# Mutational analysis of a minibinder against YigP

The target is the gammaproteobacterial protein YigP, clustered with ubiquinone biosynthetic genes, or possibly one domain of it.

Target sequence: MPFTPLVTAGIETALNTFLWRDKALKPARQRLLGKVLRVQLQDFATPVVLVFSERQVDVLSAWDGEADCTVITRLSVLPKLRNRQQLTALIRSGDLEVQGDLQVVQNMSPCATWQSLIPLNCWRPIPGDIVGRRRR

Starting binder sequence: MKYSEKELRYNRNFRDFVREAGKRGFDASILSLEYALFVLKPEAFPPKKRRILEEIFREFEKFRERREREEQ

Predicted complex (target, then binder):
């Protein structure tokens, strides 16, 4: 079972669904067009690289080219990013380090709906009709 | 600079698989996030939910294999 491709595939699908569901995020998407954001989570050895295009964000584990912005942080810090004030506080406290174009991460700063992407306590049981129809 | 065409293809197949699941009533964003978290930290999931997520992975693999045959 390939761990790295599954992680990036899942994140990409969730991020694209989230980013295109909320019309309030359209200005942020437009400012991110053509940018590459590298996220280095200190919890893992593999970075998560976001490549923004007009119709989608590609999430990759391997990117040897330049990134417009690199964010170095921990997985536990990401839910604390609720707005630009929280971003500034996290940078000043050292919980989040930003290299390169700070505006890239500022444009990624979550609006009020950031919380809907992370809640583990909102797990839904998977109905058998997806699995059972084809699994036999 | 290099990224694998295989990774781009894998991600596209997964997106399409989740989109098919969404047509059947699943919240596509929750399903994909849950799966990514399961891969990262399987021990955080109850055993019953782990079984369900493993079954979904097997269904995804069948979907992906079918897609790859159609492209050959």
């Amino acid at each position: 079972m390939p761990f790295t491709p599954l992680v990036t595939a899942g994140i990409e699908t969730a991020l694209n669904t989230f980013l295109w569901r909320d019309k309030a995020l359209k200005p942020a998407r437009q400012r991110l067009l053509g940018k590459v954001l590298r996220v280095q989570l200190q919890d893992f050895a593999t970075p998560v690289v976001l490549v923004f295009s007009e119709r989608q964000v590609d999430v990759l584990s391997a990117w040897d080219g330049e990134a417009d912005c690199t964010v170095i942080t921990r997985l536990s810090v990401l839910p604390k990013l609720r707005n630009r004030q929280q971003l500034t506080a996290l940078i000043r406290s050292g919980d989040l380090e930003v290299q390169g174009d700070l505006q890239v991460v500022q444009n990624m700063s979550p609006c009020a709906t950031w919380q809907s992407l992370i809640p583990l306590n909102c797990w839904r049981p998977i109905p058998g009709d997806i699995v059972g129809r084809r699994r036999r | 600079m290099k990224y694998s065409e295989k990774e781009l293809r894998y991600n596209r197949n997964f997106r399409d698989f989740v989109r098919e699941a969404g047509k059947r009533g699943f919240d596509a964003s929750i399903l994909s996030l849950e799966y990514a978290l399961f891969v990262l930290k399987p021990e955080a999931f109850p055993p019953k939910k782990r079984r369900i997520l493993e079954e979904i992975f097997r269904e995804f693999e069948k979907f992906r294999e079918r897609r790859e045959r159609e492209e050959q």

All structures and mutational effects described here are computational predictions rather than measurements.

## 1. p.Lys2Trp and p.Tyr10Lys

In the starting binder, the first baseline, loop residue Lys2 grazes target Ala62, Trp63 and Asp64, while Tyr10 in helix 1 packs against target Pro5, Leu6 and Ala9. Predicted binding of this mutant is severely impaired. No reliable pose emerges. Lysine may cover the nonpolar patch poorly, although the tryptophan could also contribute.

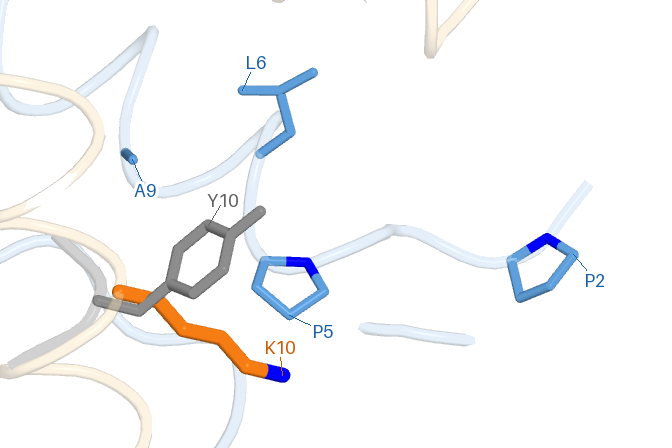
Binder p.Tyr10Lys beside target Pro5, Leu6 and Ala9, with the old side chain gray, the new one orange and target residues blue. Each close-up shows one of several predicted models, with close polar atoms joined by dashes; a bond that most other predictions lack is treated as absent in the text.

## 2. p.Phe14Ile and p.Leu33Tyr

Binder Phe14 lies on target Ala9, Gly10 and Thr13, and Leu33 in helix 2 meets target Ile118. The prediction is a large regression from the baseline. The mutant cannot be placed confidently. Isoleucine may cover less of the target helix than a flat ring, or tyrosine may crowd its site.

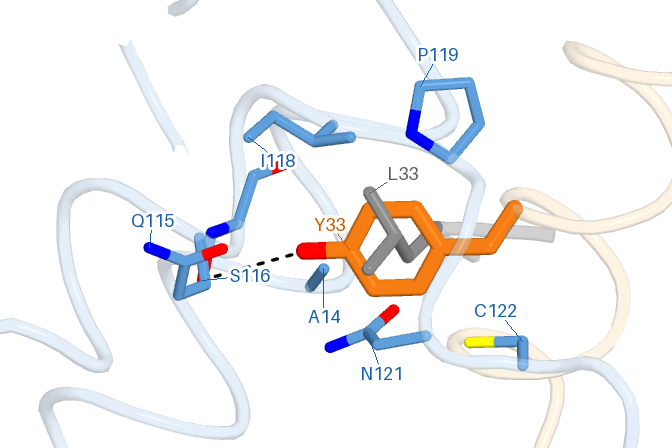
Binder p.Leu33Tyr near target Ala14, Ile118 and Cys122.

## 3. p.Val39Ala and p.Ile56Leu

Binder Val39, in helix 2, contacts target Leu6 and Val7; Ile56, in helix 3, contacts target Ile126. With both mutations, the binder is predicted to outperform the baseline, which it replaces. Ala39 keeps both partners, while Leu56 has no stable one. The pose shifts, bringing binder Lys2 against target Gly65 and breaking the salt bridge from binder Asp27 to target Arg21. A smaller residue 39 may allow closer seating, but its effect is not isolated.

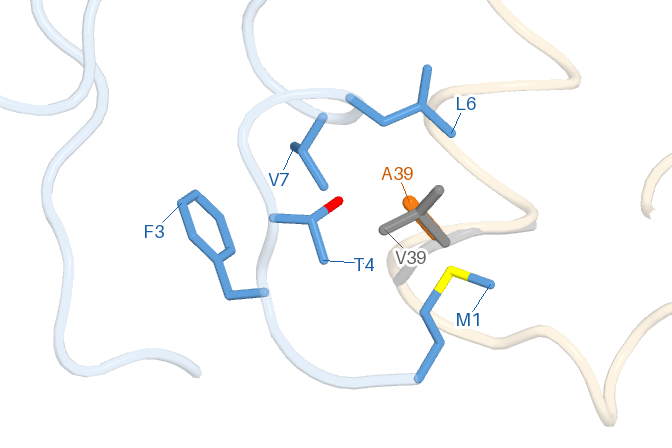
Binder p.Val39Ala beside target Leu6 and Val7.

## 4. p.Arg15Tyr and p.Ser32Ile

Binder Arg15 skims target Thr13, and Ser32 in helix 2 sits against target Gly10, Thr13 and Ala14. The mutant complex is expected to form less readily. Its pose is uncertain. Serine's close fit against small residues probably leaves little room for isoleucine, though Tyr15 may share responsibility.

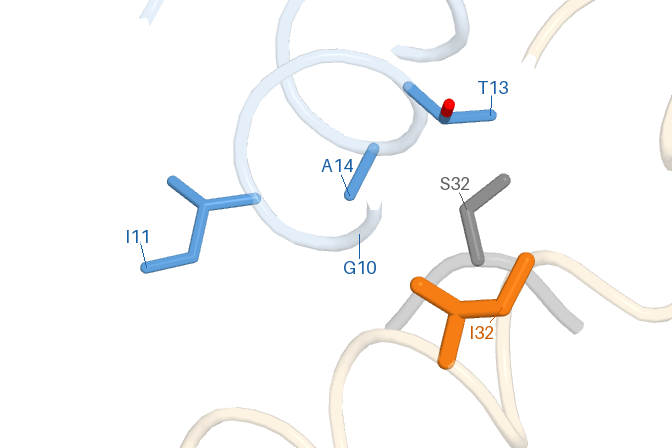
Binder p.Ser32Ile facing target Gly10, Thr13 and Ala14.

## 5. p.Phe14Gln and p.Ala39Glu

Binder Phe14 now covers target Leu6, Ala9, Gly10 and Thr13, while Ala39 touches target Leu6 and Val7. Modelled binding is greatly weakened, with no dependable pose. Both mutations put polar groups on a largely nonpolar surface, where shedding water probably brings little compensation.

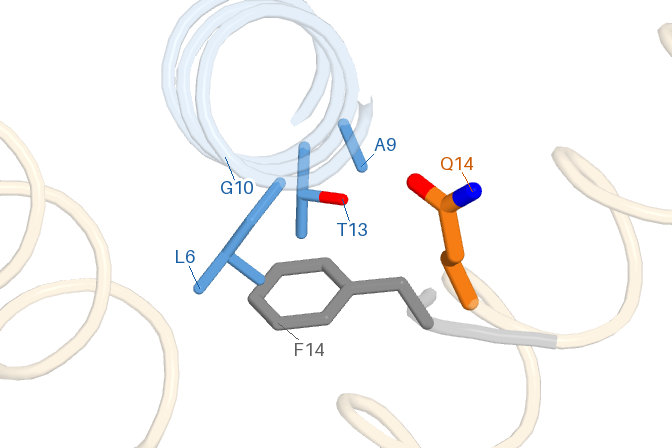
Binder p.Phe14Gln, overlaid on the earlier pose, with target Leu6, Ala9, Gly10 and Thr13.

## 6. p.Arg15Phe and p.Ala39Lys

Binder Arg15 has only marginal contact with target Thr13, whereas Ala39 rests on target Leu6 and Val7. The computed result is a major step back from the baseline, and placement is unresolved. Both charges at position 39 accompany large losses, suggesting that long, charged side chains fit poorly there, although neither is tested alone.

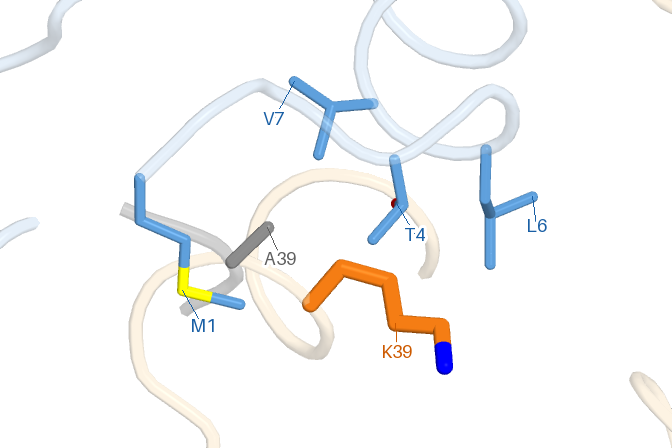
Binder p.Ala39Lys next to target Leu6 and Val7.

## 7. p.Glu7Arg and p.Glu34Leu

Binder Glu7, in helix 1, packs against target Leu60 and hydrogen-bonds to target Ser61 and the backbone of Ser61 and Ala62. Binder Glu34 brushes target Cys122 and Ile126. The mutant is predicted to fall far below the baseline. No credible pose is found. Arginine cannot replace a carboxylate as a hydrogen-bond acceptor, which plausibly matters more than the peripheral change at 34.

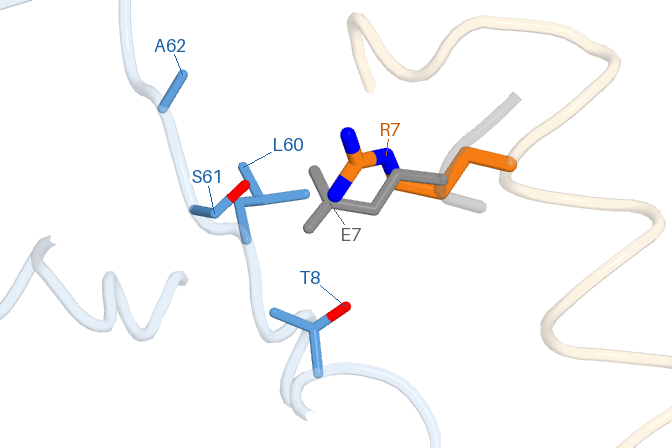
Binder p.Glu7Arg near target Thr8, Leu60, Ser61 and Ala62.

## 8. p.Ala36Tyr and p.Glu55Tyr

Binder Ala36, in helix 2, nestles against target Val7 and Gly10; Glu55, in helix 3, has no persistent partner. Complex formation is predicted to be less favorable, and the pose is undetermined. The likelier cause is a bulky ring at 36, where the helices approach closely.

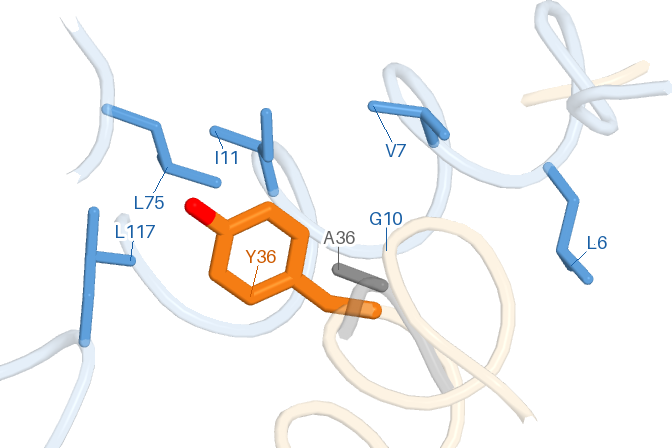
Binder p.Ala36Tyr among target Val7, Gly10 and Ile11.

## 9. p.Glu34Phe and p.Ile52Val

Binder Glu34 lightly touches target Cys122 and Ile126, while Ile52 makes no lasting contact. Predicted binding is impaired. Yet Phe34 packs on target Cys122, Val52 reaches target Ile126, and binder Ala21 and Phe45 gain target Ile130 and Trp123, respectively. These added contacts do not explain the decline.

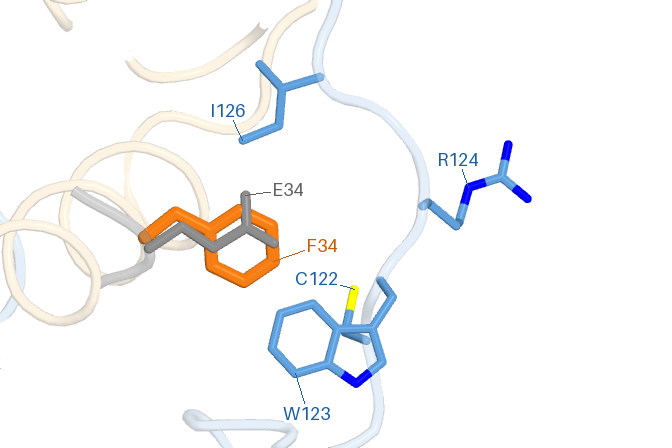
Binder p.Glu34Phe beside target Cys122, Trp123 and Ile126.

## 10. p.Arg24Leu

Binder Arg24, in helix 1, only grazes target Arg134. The prediction shows essentially no change from the baseline, which is retained. Leu24 packs on target Ile130, and binder Asp27 regains its salt bridge to target Arg21, so these contacts appear to add little.

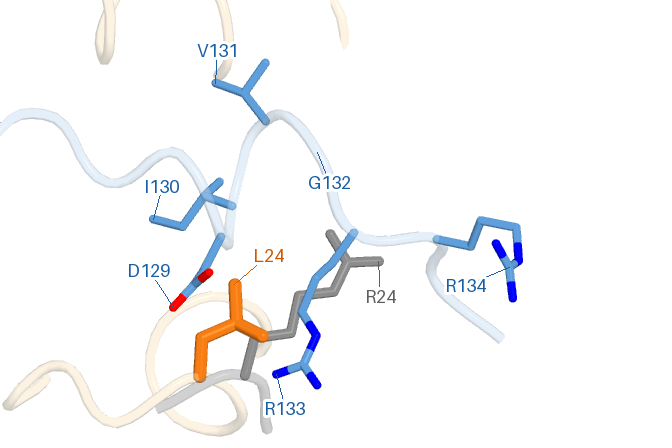
Binder p.Arg24Leu near target Ile130 and Arg134.

## 11. p.Ser29Ala and p.Lys41Arg

Binder Ser29, in helix 2, skims target Ala14 and Thr17; loop residue Lys41 has no steady partner. The mutant surpasses the baseline in the prediction and is carried forward. In a shifted pose, Ala29 packs on target Thr17, Arg41 brushes target Leu75, and the Asp27 salt bridge returns. Alanine may help by favoring helix and presenting a nonpolar face, but either mutation could be responsible.

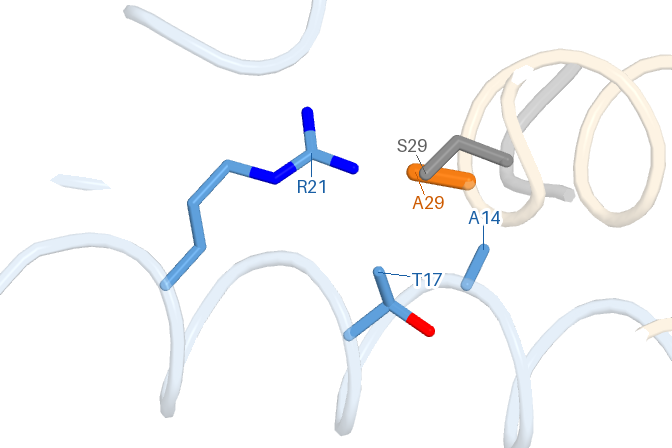
Binder p.Ser29Ala with target Ala14, Thr17 and Arg21.

## 12. p.Glu55Asp

Binder Glu55 makes no sustained target contact. The mutant complex is expected to form about as readily, and the baseline stands. Asp55 also lacks a partner, consistent with a conservative change outside the interface.

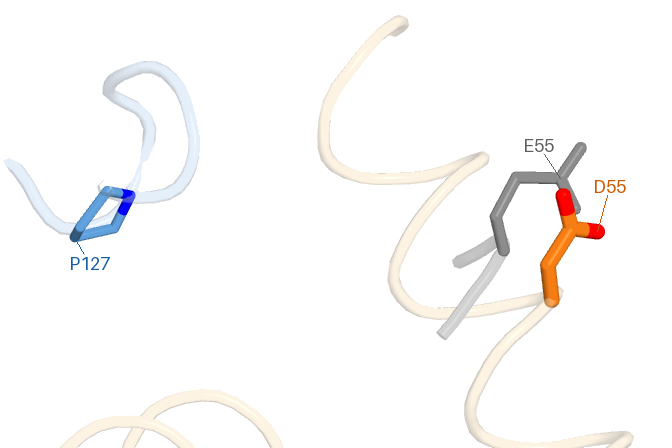
Binder p.Glu55Asp with target Pro127.

## 13. p.Glu7Asp and p.Leu33Ile

Binder Glu7 hydrogen-bonds to target Thr8 and Ser61 and leans on Leu60; binder Leu33 packs against target Ile118. Computed binding is weaker. Asp7 loses stable contact, and Ile33 merely grazes target Gly10 and Ala14, although binder Arg15 now packs on target Thr13. Aspartate is probably too short, and isoleucine's earlier branching may spoil the fit.

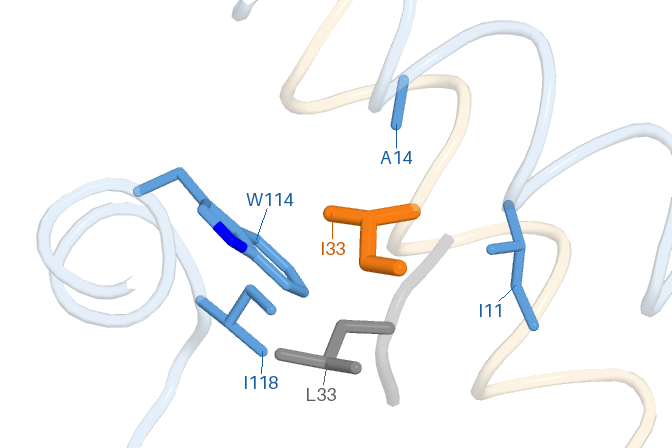
Binder p.Leu33Ile near target Ala14, Trp114 and Ile118.

## 14. p.Leu37Ile

Binder Leu37, in helix 2, packs against target Ile118. This mutant is a predicted improvement and becomes the baseline. Ile37 only lightly touches target Cys122. The benefit belongs to this single mutation, but the contacts do not account for it.

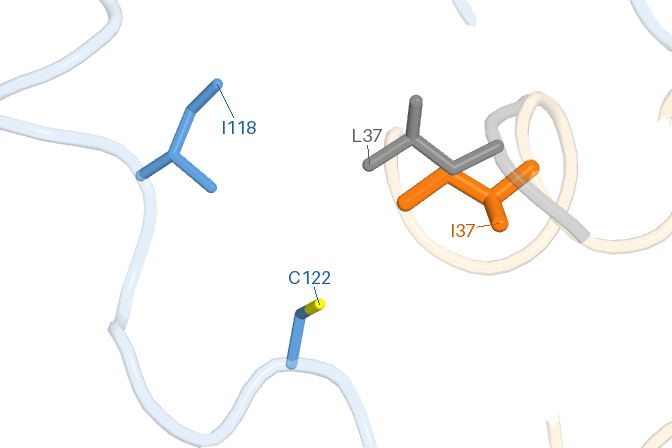
Binder p.Leu37Ile beside target Ile118 and Cys122.

## 15. p.Ala36Thr and p.Leu40Val

In helix 2, binder Ala36 meets target Gly10, and Leu40 reaches target Phe3, Val7 and Phe44. So mutated, the binder is predicted to underperform the baseline. Thr36 packs on target Val7 and Ile11 and hydrogen-bonds to the Ile11 backbone, while Val40 only skims target Val7, Phe44 and Leu75. Lost hydrophobic packing at 40, or added bulk at 36, may outweigh the new bond.

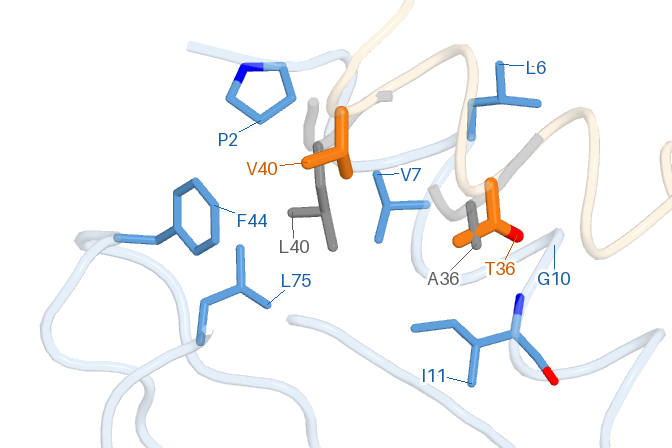
Binder p.Ala36Thr and p.Leu40Val with target Val7, Gly10, Ile11 and Phe44.

## 16. p.Tyr35Phe and p.Phe57Tyr

Binder Tyr35 in helix 2 and Phe57 in helix 3 both contact target Leu6. The mutant complex is expected to form more readily, and both mutations are kept. Both rings retain that partner, binder Tyr10 also packs on it, and binder Arg41 hydrogen-bonds to the backbone of target Cys122. Relocating a hydroxyl may improve packing around the leucine, though the individual contributions are unknown.

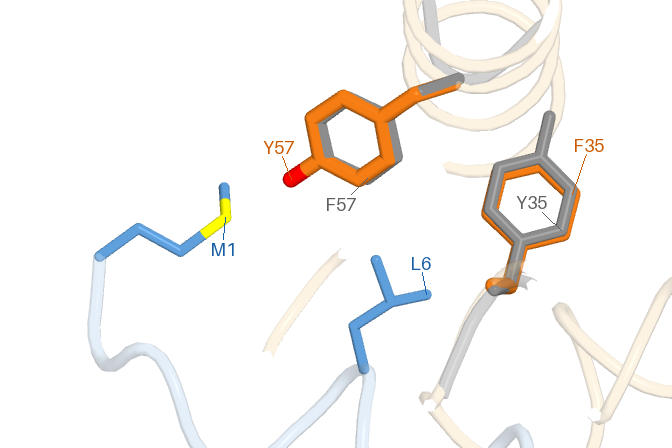
Binder p.Phe57Tyr and p.Tyr35Phe near target Met1 and Leu6, with the old binder overlaid on the new pose.

## 17. p.Lys2Met and p.Arg41Ala

Binder Lys2 packs on target Trp63 and Gly65 and shares a backbone hydrogen bond with Asp64; binder Arg41 bonds to the target Cys122 backbone. Predicted binding is sharply impaired. Neither replacement holds a contact, and binder Glu7, Ala36 and Ile37 lose target Thr8, Val7 and Cys122, respectively. Releasing both loop attachments may loosen the wider interface.

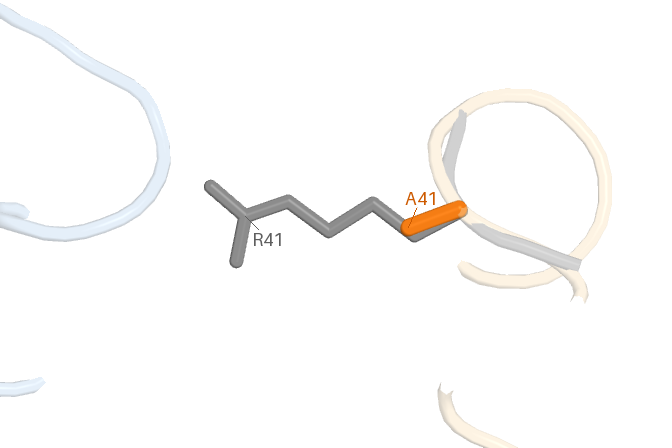
Binder p.Arg41Ala, with the old binder overlaid on the new pose and no target residue close enough to show.

## 18. p.Lys2Asn and p.Ala29Phe

Binder Lys2 engages target Trp63, Asp64 and Gly65, and Ala29 rests on target Thr17. The computed outcome is level with the baseline, which stays. Asn2 only brushes target Trp63 and Asp64, whereas Phe29 spans target Ala14, Thr17, Phe18, Trp114 and Leu117. Binder Glu7, Leu33 and Ala36 each lose a contact, so gains and losses may cancel. Lys2 appears replaceable here, hinting that Arg41 matters more in mutant 17.

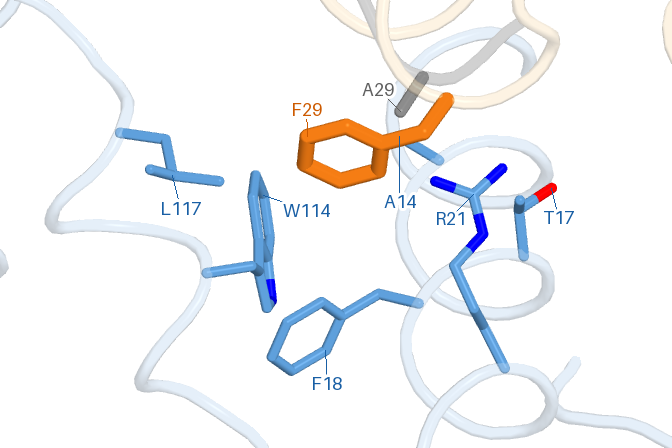
Binder p.Ala29Phe among target Thr17, Phe18, Trp114 and Leu117.

## 19. p.Asn11Pro and p.Phe14Ile

In helix 1, binder Asn11 hydrogen-bonds to target Glu12 and the Val59 backbone, while Phe14 covers target Leu6, Ala9, Gly10 and Thr13. The mutant is predicted to trail the baseline by a wide margin, without a trustworthy pose. Proline cannot make asparagine's bonds and probably distorts the helix, perhaps compounding the loss of the ring.

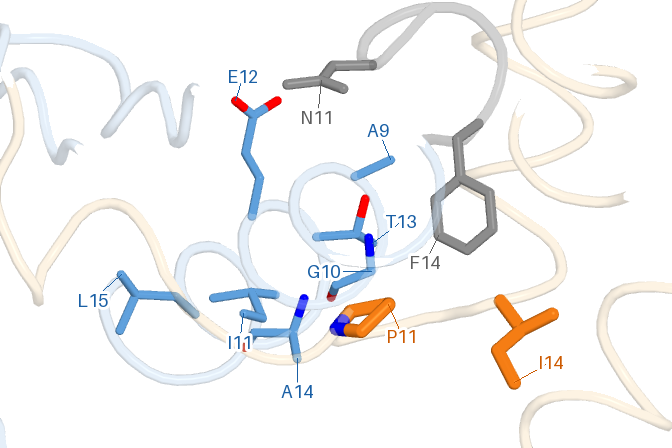
Binder p.Asn11Pro and p.Phe14Ile, overlaid on the earlier pose, with target Ala9, Gly10, Glu12 and Thr13.

## Final design and favored features

Mutant 16 is the best design, with a confidently modelled interface and far better predicted binding than the start. It carries p.Ser29Ala, p.Tyr35Phe, p.Leu37Ile, p.Val39Ala, p.Lys41Arg, p.Ile56Leu and p.Phe57Tyr.

Final binder sequence: MKYSEKELRYNRNFRDFVREAGKRGFDAAILSLEFAIFALRPEAFPPKKRRILEELYREFEKFRERREREEQ

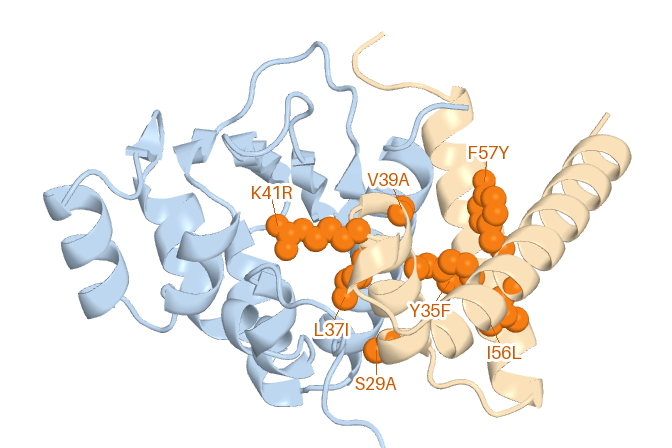
The final complex, with the target pale blue, the binder pale orange and side chains that differ from the start as orange spheres.

The predictions favor a close fit along the target's N-terminal helix, with aromatic binder residues at 10, 14, 35 and 57 around target Leu6 and small ones at 32, 36 and 39. Binder Leu33, Ile37 and Leu40 supply aliphatic packing, while Glu7, Asn11 and Arg41 provide hydrogen bonds, including to the target backbone.

The predictions disfavor charge at binder position 39, bulk at 32 or 36, proline in helix 1, shortening of residues 7, 40 or 41, and replacement of Phe14, although this evidence comes from paired mutations. Extra contacts with the target's C-terminal tail bring no predicted gain.